User: The target is hydrogenase maturation protease, from bacteria.

Target sequence: MITTETKNILLIGYGNPGRLDDGLGPALAAAVEHKKFKDITVDANYMLTVEDASVIAENNIVIFADASVNGPEPFSFKKIEPKSALTFSSHSNEPEAILGLAHDMFHAKTEGYVLGIRGYEFDEFGEKLSSSAQDNLILTVEFIFSLLETKDFSKYNES

Starting binder: MSREFDEYVVRVRRRMLSEFKDLRKEFVEAIEDYLRSGDRRRFYRRADELKRRARDVLERYLRENPDNRDIRDIVRIAYRELIDFINEWVRR

Modelled complex:
Amino acid sequence: MITTETKNILLIGYGNPGRLDDGLGPALAAAVEHKKFKDITVDANYMLTVEDASVIAENNIVIFADASVNGPEPFSFKKIEPKSALTFSSHSNEPEAILGLAHDMFHAKTEGYVLGIRGYEFDEFGEKLSSSAQDNLILTVEFIFSLLETKDFSKYNES
Amino acid sequence: MSREFDEYVVRVRRRMLSEFKDLRKEFVEAIEDYLRSGDRRRFYRRADELKRRARDVLERYLRENPDNRDIRDIVRIAYRELIDFINEWVRR
Repeated sequence: MITTETKNILLIGYGNPGRLDDGLGPALAAAVEHKKFKDITVDANYMLTVEDASVIAENNIVIFADASVNGPEPFSFKKIEPKSALTFSSHSNEPEAILGLAHDMFHAKTEGYVLGIRGYEFDEFGEKLSSSAQDNLILTVEFIFSLLETKDFSKYNES
Repeated sequence: MSREFDEYVVRVRRRMLSEFKDLRKEFVEAIEDYLRSGDRRRFYRRADELKRRARDVLERYLRENPDNRDIRDIVRIAYRELIDFINEWVRR
């Protein structure tokens, strides 16, 4: 019934809440934080940075949640592989690169996943999500709540 | 000896990145205050203070680790990322 080893999971929701649907990642992070799951750490950032590598390294699993400009509706969820830190760039702090830094700098074995929430409106200043993005967010919240309740990632290790 | 040195580097990197993360959190709070209040003068003052504190952190780690490229390279990246983020908002 109770596993002998508890998985701790970090969810990083990132994006600019002041740029319409670019606020989807932080909005998801807020919903997960409000739910107060056990053994889940939630962070909300404007962007991914090298600072995140340290926190990532302290967890078994990291989920990177952000808006997807042209990905599947309502969202996509997939496992990623770390990239070499030697190709790291401060302008393109992609999830794979930050995960790679955690592995390289801290000898972490953290497994990473990307949750891309389909958005539609990005290029204007505004704090409101588009109506379609709100619908996608609702479905994504239902998905992530179920995943975090079970902590069963086995379906996503087959790529 | 080699393992003890590696553990030292890991601990220093963790502490250093935590200090930059705290400064970033403080700046995000300053952004949120600015968006609610419209007080541009207070925002610029806070941004300048945070840039000075970021430089102090950078200089301390460089001074304390004169020969450790593993620490020096990453502290410079963390510093530049934070300064660029602050400057992006100040120039708006």

Advisor: All structures and outcomes here are a model's predictions, plausible but untested by experiment.

User: Does changing binder Leu17 to Val and Glu81 to Met weaken or strengthen its grip?

Advisor: It greatly weakens the predicted grip, leaving no reliable placement. Leu17, on helix 1, lies against target Val50, Glu51, Ser54 and Phe106. Glu81, on helix 3, hydrogen-bonds to target Val50's backbone. Valine has less reach and methionine lacks the carboxylate, so either could be responsible.

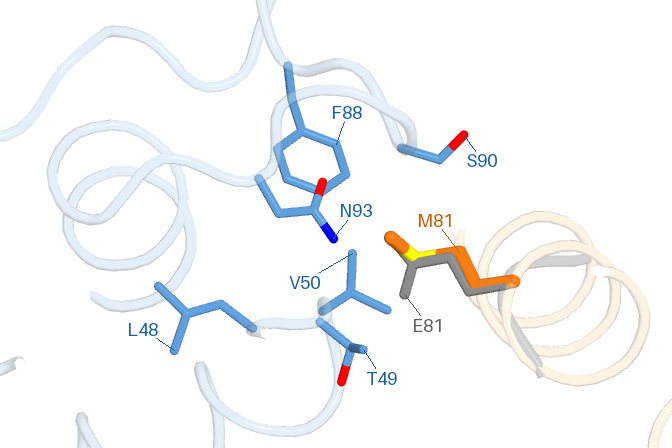
Glu81 to Met overlaid on the earlier pose, with the old side chain gray, the new orange, and target residues including Thr49 and Val50 blue. Here and below, any dashes link polar atoms that lie close in one sampled model; the discussion ignores those that don't recur across predictions.

User: True or false: Ala78 to Ile boosts affinity.

Advisor: False; predicted affinity falls sharply. Isoleucine reaches target Val50, which alanine only grazes, but binder Ile74 and Ile77 lose that contact, and binder Glu81 sits near the like-charged target Glu51. The bulk probably crowds its helix 3 neighbors.

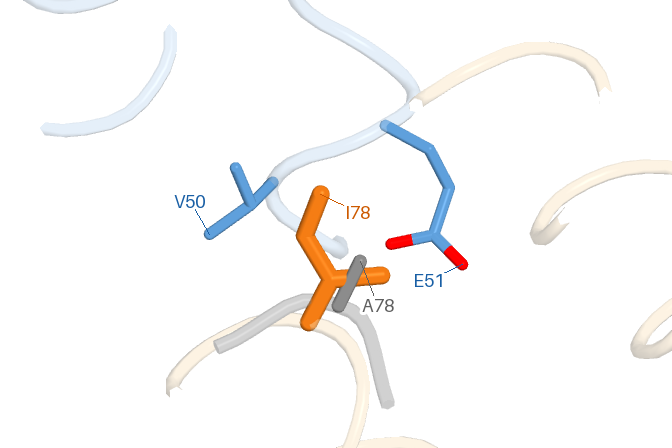
Ala78 to Ile beside target Val50 and Glu51.

User: Is Lys21 to Glu a downgrade from the reference, our best design so far?

Advisor: Yes, a large predicted downgrade, with no dependable pose. Lys21 forms salt bridges from helix 1 to target Asp43 and Asp52. Glutamate likely turns that attraction into repulsion.

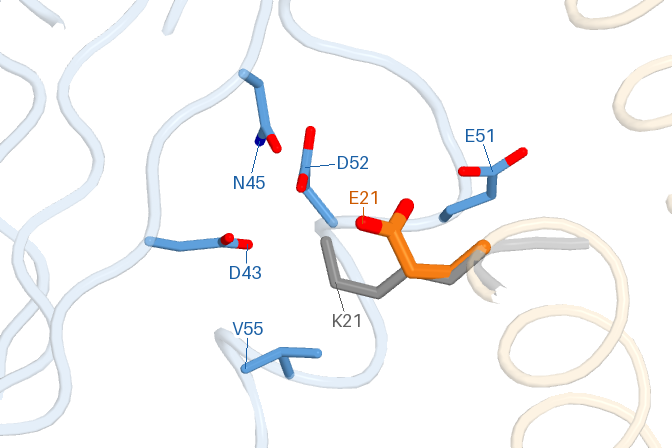
Lys21 to Glu overlaid near target Asp43, Glu51 and Asp52.

User: Is binding lower or higher after Phe85 to Val?

Advisor: Far lower in the model, which cannot settle on a complex. Phe85, on helix 3, rests against target Tyr46 and Met47, and valine is probably too short to replace its ring.

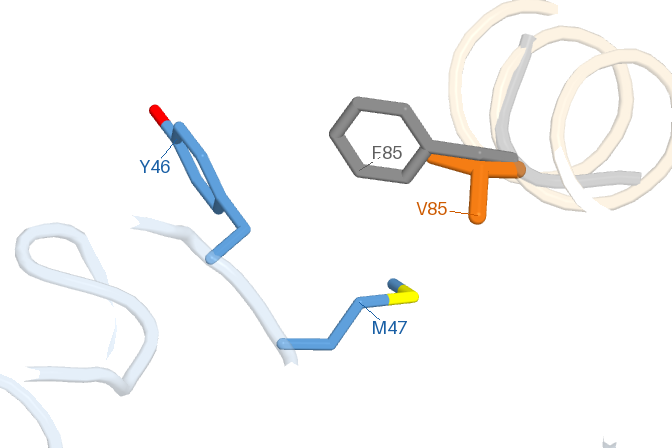
Phe85 to Val overlaid near target Tyr46 and Met47.

User: Do Leu35 to Glu and Glu81 to Ile loosen or tighten the grip?

Advisor: They loosen the predicted grip drastically, and docking becomes uncertain. Isoleucine cannot make Glu81's side-chain hydrogen bond. Leu35 has no consistent target contact, but a charge there could disturb the binder's fold, so blame stays unassigned.

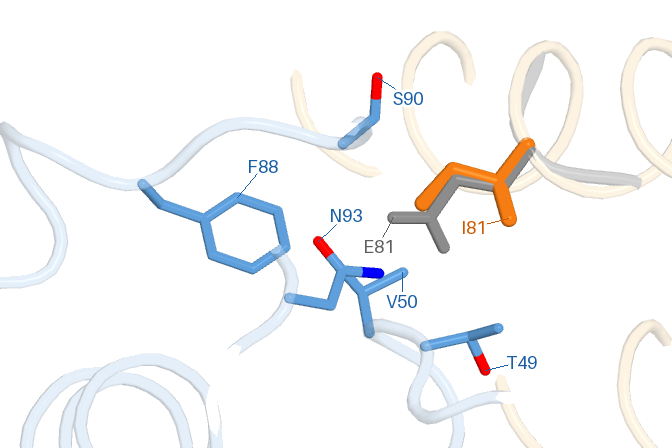
Glu81 to Ile overlaid near target Thr49 and Val50.

User: True or false: Arg13 to Val raises affinity.

Advisor: False; computed affinity stays about level. On helix 1, valine keeps arginine's contacts with target Met105 and Phe106 but loses its hydrogen bond to Met105's backbone. Binder Phe5 gains target contacts while binder Ile74 loses some, perhaps balancing out.

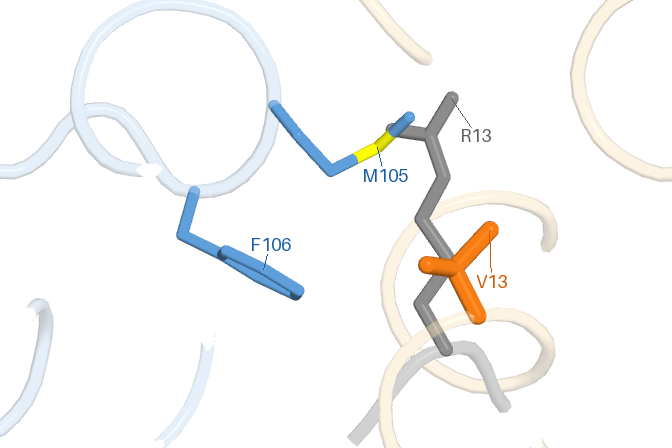
Arg13 to Val beside target Met105 and Phe106.

User: Should Phe85 to Tyr count as a downgrade?

Advisor: Yes, a severe one by prediction, without a trustworthy pose. Only a hydroxyl is added, suggesting that the site by target Tyr46 and Met47 tolerates little extra length or polarity.

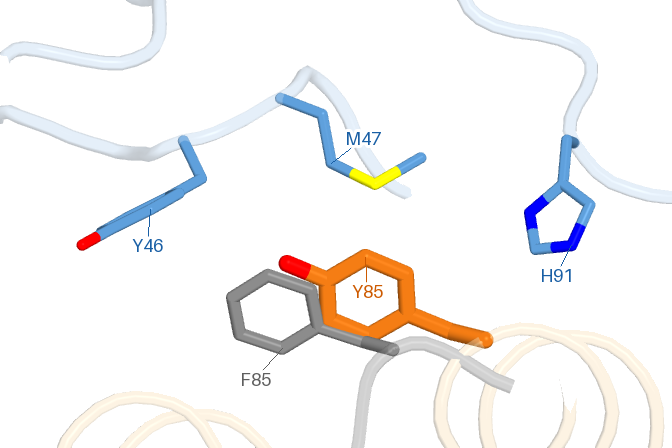
Phe85 to Tyr near target Tyr46, Met47 and His91.

User: Is binding lower or higher with Trp89 to Met?

Advisor: Neither; modelled binding is essentially the same. Tryptophan, late in helix 3, leans on target Tyr46, while methionine only brushes it. That contact appears dispensable, though the reference keeps Trp89.

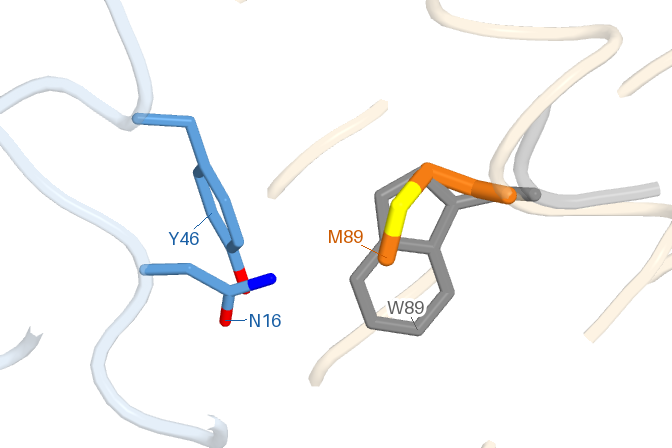
Trp89 to Met near target Tyr46.

User: Do Leu17 to Ser and Ile77 to Met weaken or strengthen the hold?

Advisor: They weaken the predicted hold greatly, and no convincing arrangement emerges. Both original residues touch target Val50. Small, polar serine may leave a gap and flexible methionine may fit poorly, but their effects cannot be separated.

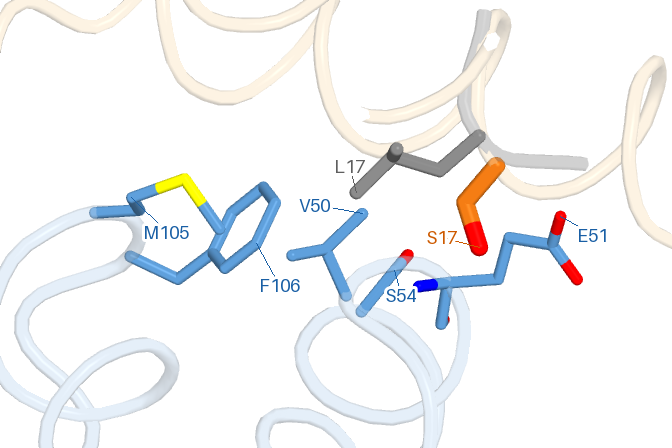
Leu17 to Ser overlaid near target Val50, Ser54 and Phe106.

User: True or false: Ile74 to Leu improves affinity.

Advisor: True, predicted affinity goes up, and this candidate becomes the reference. Both side chains touch target Val50 and Met105, so the contacts don't explain the gain. Leucine's branching may fit better, or suit helix 3 better.

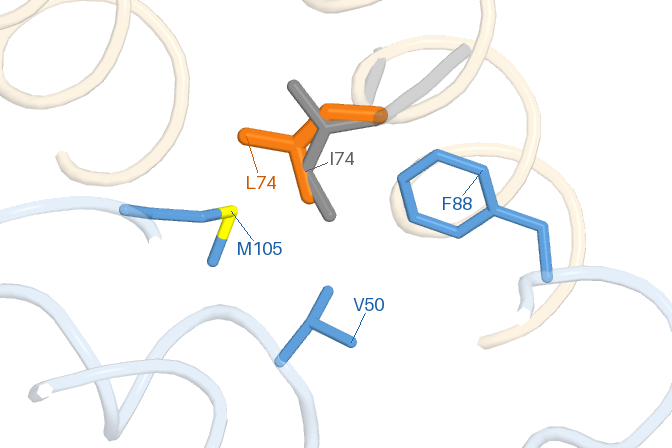
Ile74 to Leu among target Val50, Phe88 and Met105.

User: Is Arg14 to Phe with Glu81 to Ser a step down?

Advisor: Yes, a big predicted step down. Phenylalanine touches target Ser54, Glu58 and Phe106 but gives up arginine's salt bridge to Glu58. Serine loses Glu81's hydrogen bonds to target Val50 and, in this reference, His91. Either loss could matter.

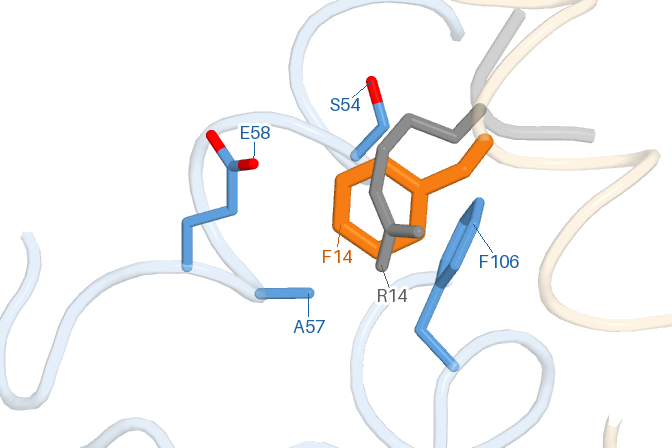
Arg14 to Phe beside target Ser54, Glu58 and Phe106.

User: Does binding fall or rise after Leu74 to Tyr?

Advisor: It falls steeply in the model. Tyrosine adds target Phe88 and Leu101 to leucine's contacts, yet binder Lys21 and Arg24 stop lying against target Glu51. The larger ring may shift the binder, so more local contact need not help.

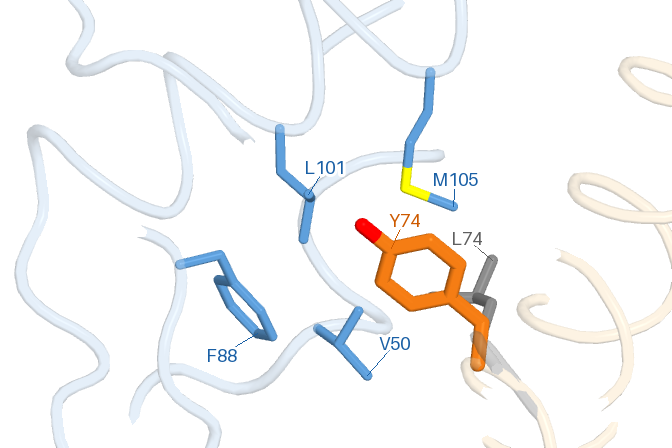
Leu74 to Tyr among target Val50, Phe88, Leu101 and Met105.

User: Do Arg13 to His and Ile77 to Glu weaken or strengthen the grip?

Advisor: The predicted grip is much weaker, and the placement unreliable. Ile77 lies against target Val50 and Phe88, nonpolar surroundings unsuited to a charge. Since position 13 tolerates valine, glutamate is the likelier cause, though neither substitution is isolated.

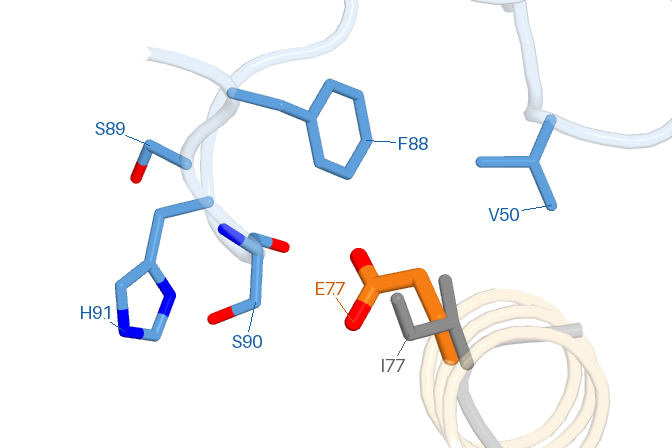
Ile77 to Glu near target Val50, Phe88 and His91.

User: True or false: Arg24 to Gln with Glu81 to Lys boosts affinity.

Advisor: False; expected affinity plunges, with no clear binding mode. Glutamine cannot keep Arg24's salt bridge from helix 1 to target Glu51, and lysine reverses the charge at position 81.

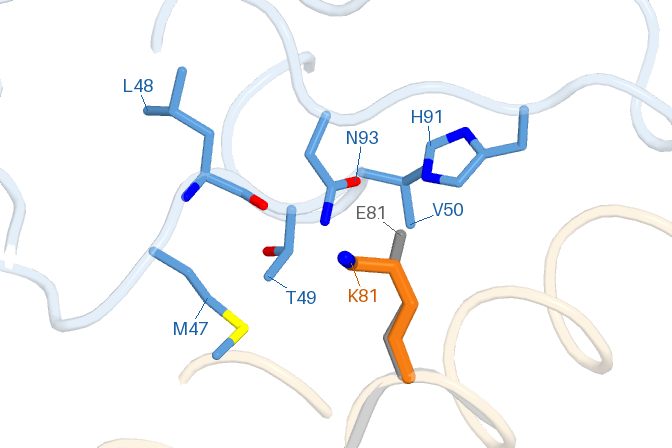
Glu81 to Lys overlaid near target Thr49, Val50 and His91.

User: Is Glu81 to Lys alone a downgrade?

Advisor: Yes, a major predicted downgrade, again without a dependable pose. Lysine cannot accept hydrogen bonds as glutamate can, which probably matters beside target Val50's backbone. This substitution suffices for such a drop, leaving Arg24's importance unresolved.

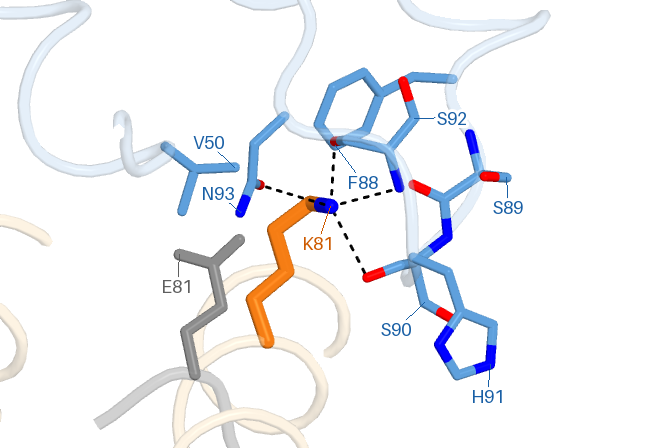
Glu81 to Lys near target Val50, His91 and Asn93.

User: Is binding lower or higher after Arg13 to Phe and Lys21 to Arg?

Advisor: Higher, by prediction, and both carry into the new reference. Phe13 loses the backbone hydrogen bond but touches target Phe88 as well as Met105 and Phe106. Binder Phe5 joins in, contacting target Phe88, Asp104 and Met105. Arg21 keeps the salt bridge to target Asp43 but not Asp52. The enlarged nonpolar cluster may explain the gain, though neither substitution can be credited alone.

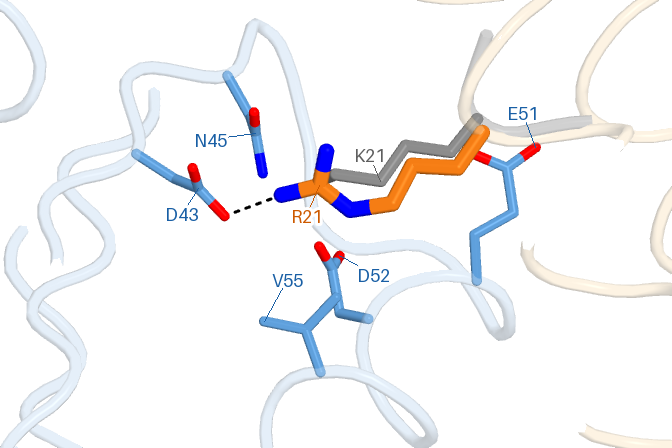
Lys21 to Arg near target Asp43, Asp52 and Val55.

User: Does Glu81 to Gln loosen or tighten the hold?

Advisor: It loosens the predicted hold, though less than the other candidates that change this position. Glutamine keeps the hydrogen bonds Glu81 now makes to target Val50 and Asn93, but loses the one to His91. Similar shape apparently replaces only part of what the carboxylate offers.

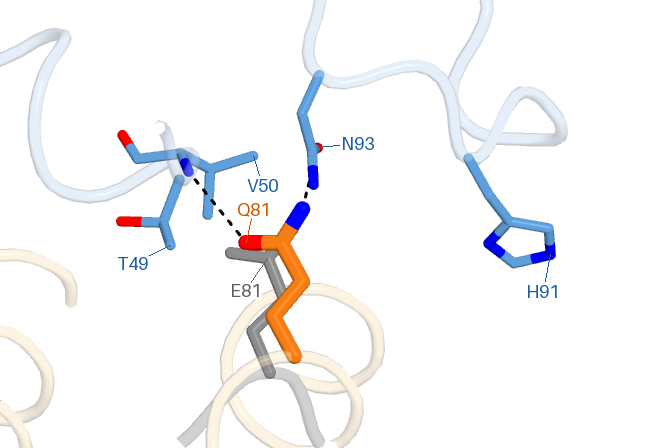
Glu81 to Gln beside target Val50, His91 and Asn93.

User: True or false: Met1 to Leu increases affinity.

Advisor: False; predicted affinity barely moves. Methionine only skims the target, whereas Leu1 makes backbone hydrogen bonds with target Ala85 and Leu86 and touches Phe88. Binder Phe5 and Asp70 lose Phe88, so this may be an even exchange. The reference keeps Met1.

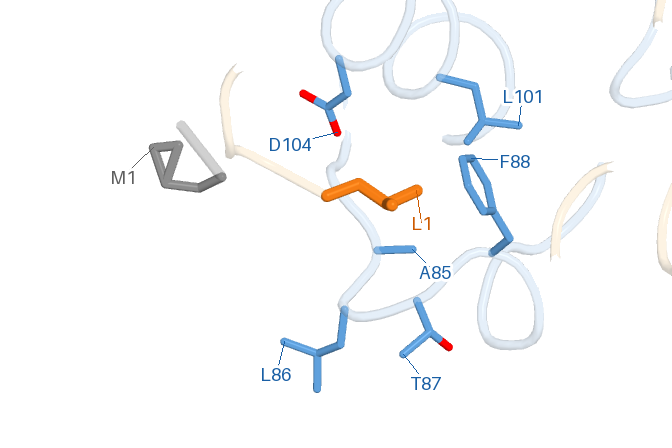
Met1 to Leu near target Ala85, Leu86 and Phe88, with the old binder overlaid on the new pose.

User: Which design is best overall, and what does this target want?

Advisor: The best carries Ile74 to Leu, Arg13 to Phe and Lys21 to Arg. It is predicted to bind better than the start, with a confidently modelled interface.

Final sequence: MSREFDEYVVRVFRRMLSEFRDLRKEFVEAIEDYLRSGDRRRFYRRADELKRRARDVLERYLRENPDNRDIRDLVRIAYRELIDFINEWVRR

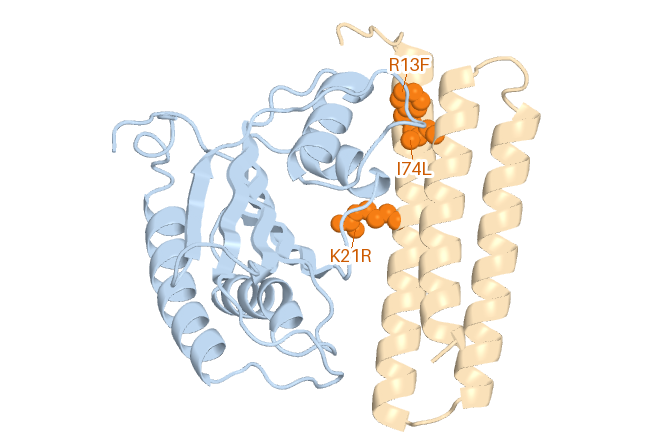
The whole final complex, with the target pale blue, the binder pale orange and the changed side chains as orange spheres.

The predictions favor a closely fitted nonpolar center over target Val50, Phe88, Met105 and Phe106, supplied by binder Leu74 and, on evidence from paired substitutions, Phe13, Leu17 and Ile77. They also favor glutamate at binder position 81 to hydrogen-bond with target Val50, His91 and Asn93, a positive charge at 21 facing target Asp43, and phenylalanine at 85 against target Tyr46 and Met47.

Binder positions 1 and 89 look more forgiving. The predictions argue against extra bulk at 74 or 78, shrinking or hydroxylating Phe85, a negative charge at 21, and replacing Glu81, even with glutamine.